Side chains at the interface of a phage P2 integrase minibinder

On the tyrosine recombinase domain of the integrase from Escherichia phage P2, several helices, a short stretch of strand and adjoining loops form the surface covered by a 63-residue minibinder. All structures and binding effects described here come from computation, and only experiments could confirm them.

Target sequence: PETGYLTQEEIALLLAALDGDNKKIAILCLSTGARWGEAARLKAENIIHNRVTFVKTKTNKPRTVPISEAVAKMIADNKRGFLFPDADYPRFRRTMKAIKPDLPMGQATHALRHSFATHFMINGGSIITLQRILGHTRIEQTMVYAHFAPEYLQDAIS

Starting binder: SPVEEVKELIMIIYEQKFSKLGLSKKKKKKARKKAKKFLIIVDPVLRKYFKRESAKKKGIKLK

The binder's first helix runs from target A12, L15 and I27, past P66 to S68, to F116 and F120. Its second helix lies mainly along target Q8 to A17. Every swap is in the binder, and each step is compared with the current lead, initially the starting design.

What does V6->M/I10->K/K20->T/K34->D do? Computed binding goes down sharply. In the lead, binder V6 and I10 rest on target A12, binder K20 lies along target P66 to S68, and binder K34 is peripheral. A charge at position 10 may suit its nonpolar neighbor poorly, but the variant cannot be placed reliably enough to tell.

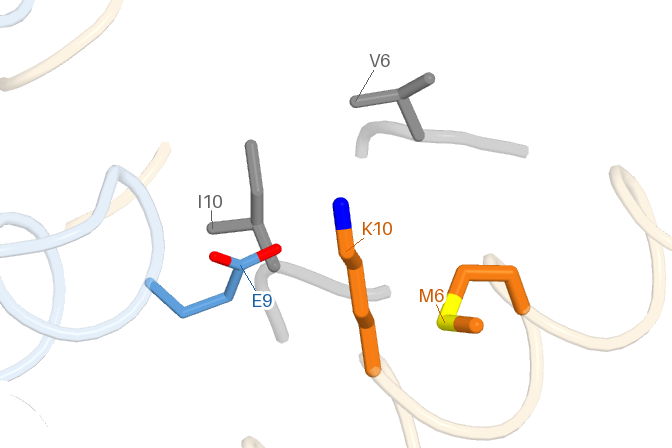
V6->M and I10->K near target E9, with the old binder overlaid on the new pose, old side chains gray, new ones orange and target residues blue. The close-ups each come from a single predicted structure, whose polar contacts are dashed; the text counts only contacts that most of the models share.

Does shortening an amide side chain, Q16->N, matter? The swap is predicted to be neutral and is not kept. Glutamine hydrogen bonds to the backbone of target P66 and S68, while asparagine bonds to that of S31 and S68. Both touch target I67 and V71, so either amide seems able to serve here.

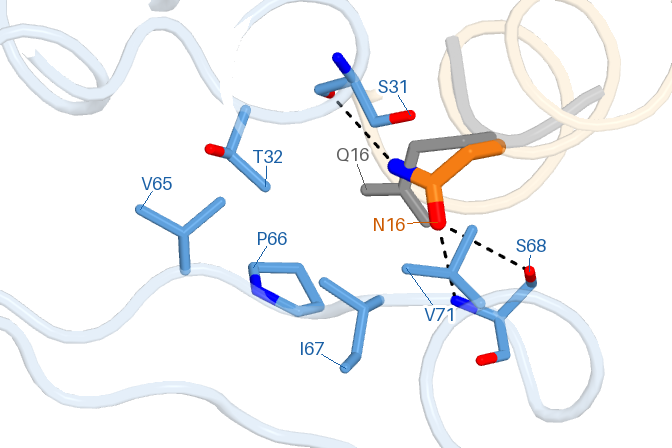
Q16->N among target S31, P66, I67, S68 and V71.

How does L21->A fare? It is predicted to destabilize the complex. Leucine reaches target P66, F116, F120 and I133, whereas alanine makes no lasting contact. In this background, the swap probably leaves that hydrophobic patch poorly covered.

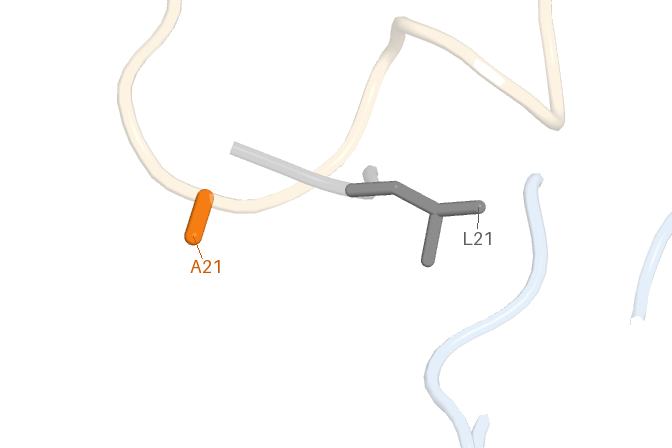
L21->A with the old binder overlaid on the new pose and no target residue close enough to draw.

What follows from I10->Y/Q16->K/K27->Y/K34->L? The set is predicted to be strongly deleterious. It replaces binder Q16 and K27, which both hydrogen bond to the target backbone, and puts a ring where binder I10 meets target A12. Lost bonds or crowding could be responsible, but no dependable structure emerges.

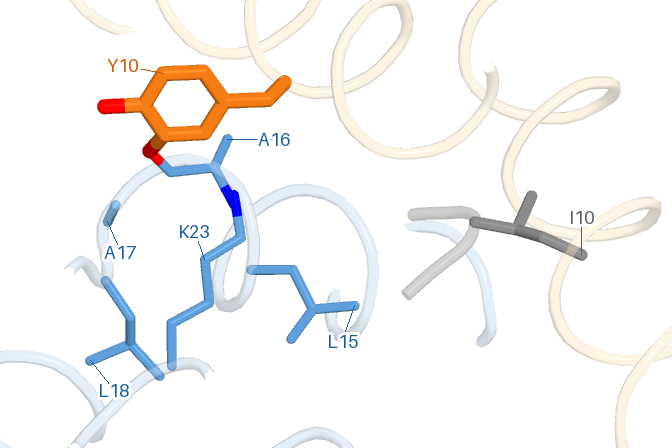
I10->Y near target L15 to L18 and K23, with the old binder overlaid on the new pose.

Which way does L9->I/K27->Y/V42->T/V45->Y move the prediction? Computed binding goes down. Binder I9 still touches target I27, and binder Y45 keeps target E9 and L13. However, binder Y27 loses the lysine's hydrogen bond to target G124, and binder T42 trades target E9 for Q8 while bringing a hydroxyl near A12. Any of the four could contribute.

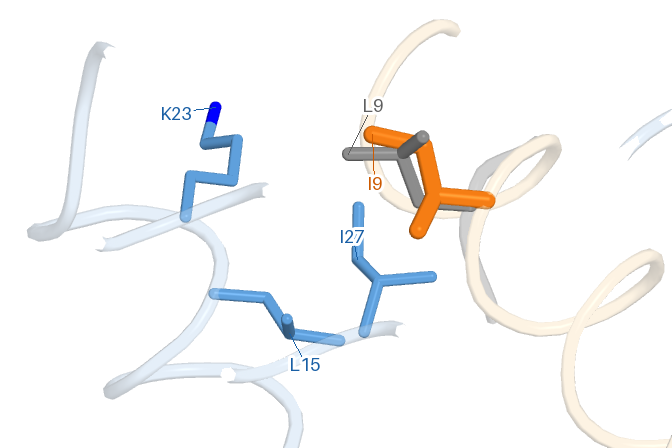
L9->I beside target L15, K23 and I27.

What about L23->H, in the binder's loop? This swap is predicted to be deleterious. Leucine only grazes target N123 to G125, while histidine settles against F120 and G125. Elsewhere, binder I12 and K27 lose their packing against target A70 and G124, respectively, so the new contact may come at the expense of the wider fit.

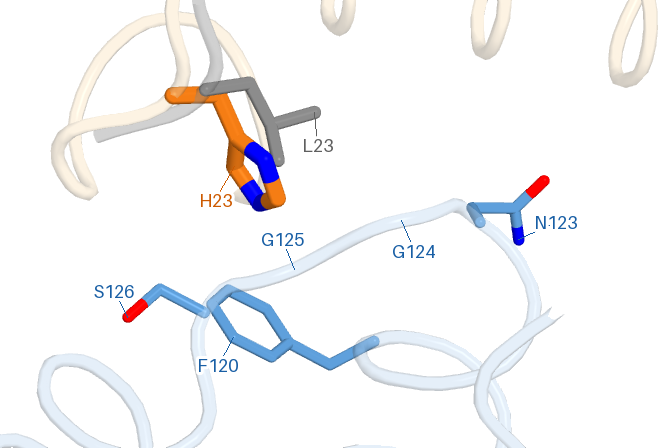
L23->H beside target F120 and N123 to S126.

How does the complex respond to K17->Y/A31->T/K34->Q/Y49->N? The swaps are predicted to destabilize it greatly. In the lead, binder K17 touches target F116, binder A31 meets target N123, and binder Y49 covers target L13, A16 and A17. The variant's placement is too uncertain to trace the cause.

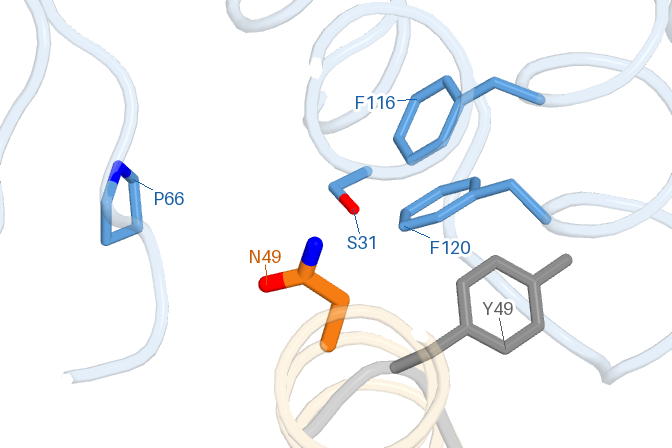
Y49->N near target S31, P66, F116 and F120, with the old binder overlaid on the new pose.

And K17->M/L21->A/F38->K/Y49->N? Computed binding stays about level, and the lead is unchanged. Binder A21 retains only target F120, binder N49 only target L13, and binder K38 still meets target Q8. Methionine at 17 spans target F116 and H119, which may offset the lost packing. Evidently Y49->N does not always bring a large predicted loss.

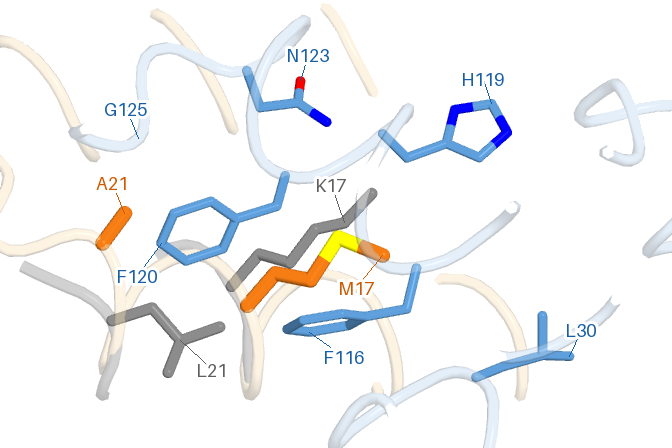
L21->A and K17->M near target F116, H119 and F120, with the old binder overlaid on the new pose.

What comes of I12->L/K20->L/L21->I? Together they are predicted to be deleterious. Binder L12 adds target V71, and binder L20 reaches target P66, F116 and I133, but binder I21 keeps only target F120. The whole binder shifts, and its K27 loses the bond to target G124. That rearrangement may outweigh the new packing.

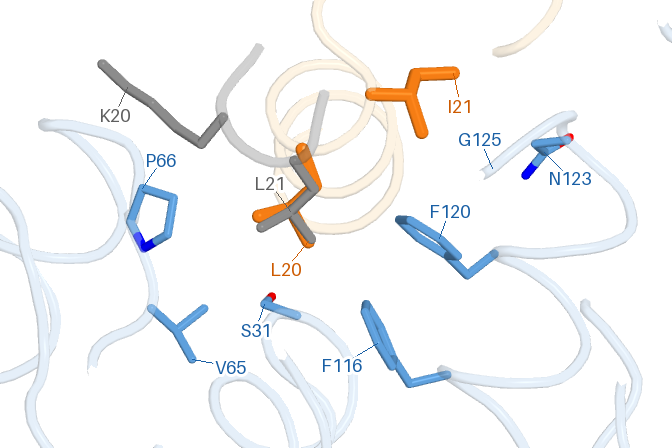
K20->L and L21->I near target V65, P66, F116 and F120.

How does L9->I/Q16->N/V45->I compare? Computed binding goes up, and this variant becomes the current lead. Binder I9 touches target L15 as well as I27, binder N16 bonds to the backbone of target S31 and S68, and binder I45 keeps target E9 and L13. The isoleucines may fit more snugly, though neither is tested alone.

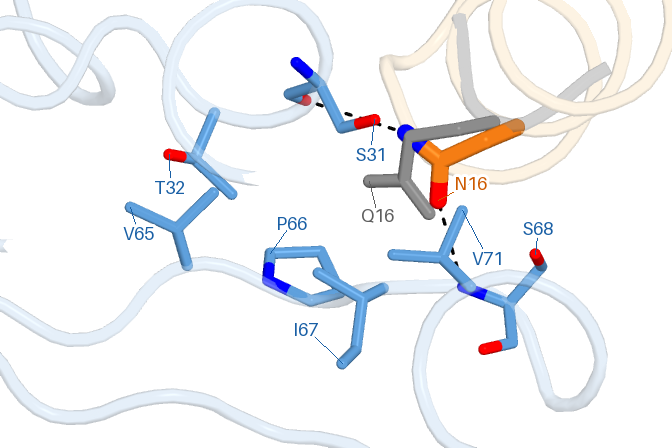
Q16->N beside target S31, S68 and V71.

From this lead, what does I13->N/N16->W/L21->M/Y49->L bring? It brings a steep fall in computed binding. Binder I13 had rested on target I27 and L30, an unpromising site for a polar amide, and tryptophan is unlikely to reproduce the hydrogen bonds of binder N16. These remain guesses, since the variant has no trustworthy arrangement on the target.

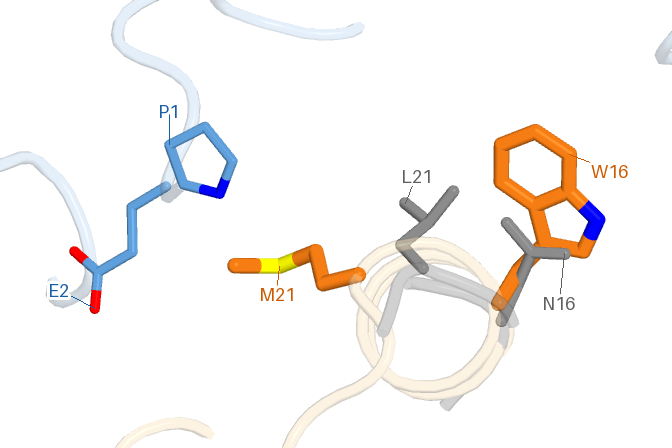
L21->M and N16->W near target P1 and E2, with the old binder overlaid on the new pose.

Does the reversal N16->Q change anything? It is predicted to be neutral, so asparagine stays. Glutamine again bonds to the backbone of target P66 and S68. With the two amides comparable in both backgrounds, the earlier gain more likely involves L9->I, V45->I or both.

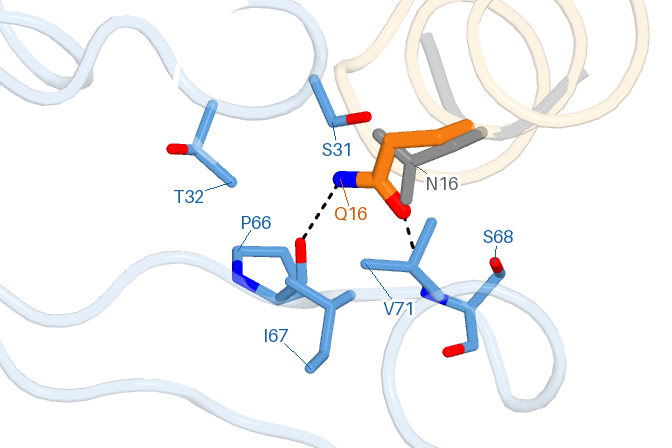
N16->Q among target S31, P66, I67, S68 and V71.

Where does I9->R/Y14->S/N16->M/L23->H leave the complex? It is predicted to be severely destabilized, with no reliable binding geometry. Arginine puts a charge where binder I9 met target L15 and I27, serine removes a ring that touched target Q8, and methionine lacks the amide at 16. L23->H was also unfavorable alone, so several causes are plausible.

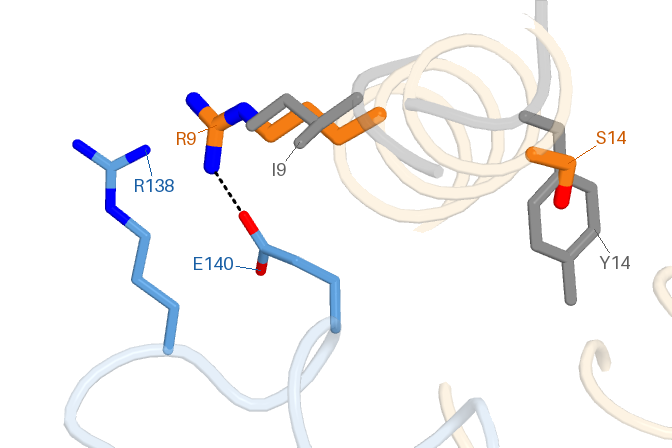
I9->R and Y14->S near target R138 and E140, with the old binder overlaid on the new pose.

What is the effect of I10->Y/K17->W/K20->W/K27->T? Computed binding hardly moves, and the swaps are not kept. Binder Y10 hydrogen bonds to target Q8, binder W17 bonds to the backbone of target L30, and binder W20 covers target P66, F116, F120 and I133. Binder T27 loses the bond to target G124. There appears to be room for large rings, but the contacts do not clearly explain the lack of gain.

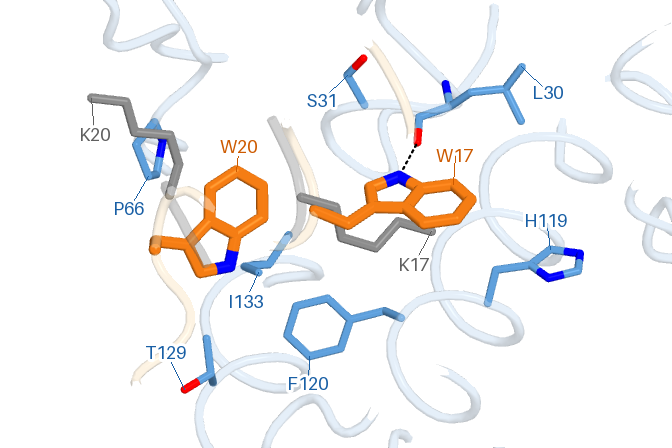
K20->W and K17->W near target L30, P66, H119, F120 and I133.

What does K20->L do by itself? It is predicted to stabilize the complex and joins the current lead. Lysine lay along target P66, I67 and S68, while leucine keeps P66 and turns to F116 and I133, probably burying nonpolar surface without the cost of a charge. Its earlier appearance in an unfavorable set may reflect its companion swaps or the different background.

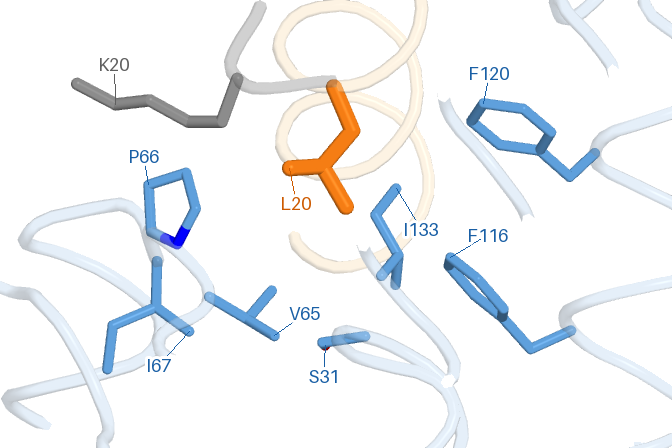
K20->L among target P66, I67, F116, F120 and I133.

How does K17->I/L21->A/A35->L/F38->N turn out? The set is predicted to be slightly beneficial and is carried forward. Binder K17 had only glancing contacts in this lead, whereas isoleucine lies against target F116, H119 and F120. Binder N38 exchanges ring packing for a hydrogen bond to target Q8, which binder L35 merely brushes. Alanine at 21 keeps the leucine's one remaining partner, target F120, and may be tolerated because binder L20 now covers the patch.

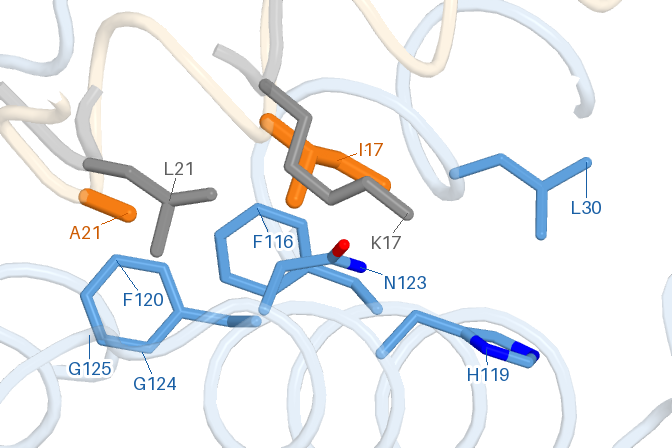
K17->I and L21->A near target F116, H119, F120 and N123.

What happens with I12->Y/I13->D/L20->E/Y49->H? Computed binding goes down a long way, and the lead stands. Binder I13 and L20 both occupied hydrophobic sites, where carboxylates would probably be costly to bury. The packing of binder I12 and Y49 may suffer too, but the variant's structure is too doubtful to separate these effects.

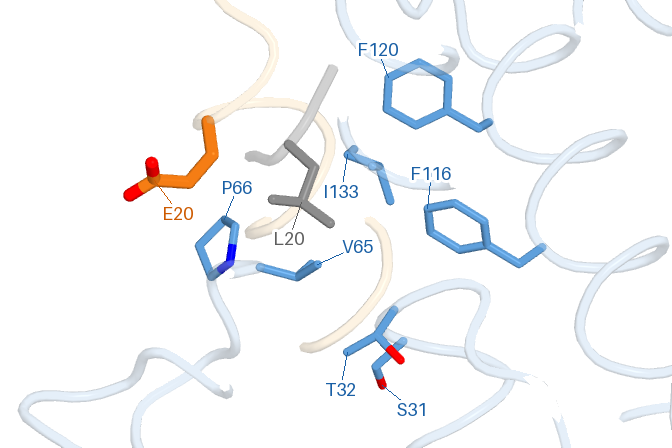
L20->E near target V65, P66, F116, F120 and I133.

The best design overall carries L9->I/Q16->N/K17->I/K20->L/L21->A/A35->L/F38->N/V45->I. Its computed binding is far above that of the start, and its interface is modelled with confidence.

Final binder: SPVEEVKEIIMIIYENIFSLAGLSKKKKKKARKKLKKNLIIVDPILRKYFKRESAKKKGIKLK

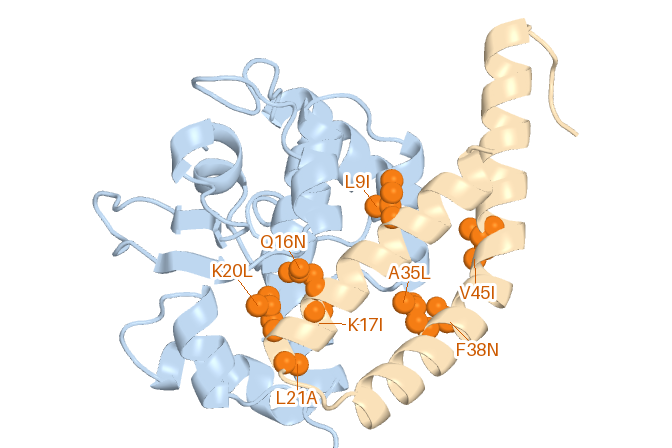
The whole final complex, with the target pale blue, the binder pale orange and side chains that differ from the start as orange spheres.

The predictions favor a first helix with a largely aliphatic face. Binder I9 and I13 cover target L15, I27 and L30, binder I12 meets target A70, V71 and M74, and binder I17 and L20 share target F116 and F120. Leucine at 20 has the clearest individual support, and alanine at 21 seems acceptable when a nonpolar neighbor covers that patch. Position 16 suits either asparagine or glutamine, bonding to the target backbone around S68.

On the second helix, the favored design lays binder V42, I45, L46, Y49 and F50 along target E9 to A17, although none is tested alone. The predictions argue against histidine at binder position 23. More tentatively, since the evidence comes from combined swaps, they also disfavor charges at 9 and 10, polar residues at 13, glutamate at 20 and loss of the amide at 16.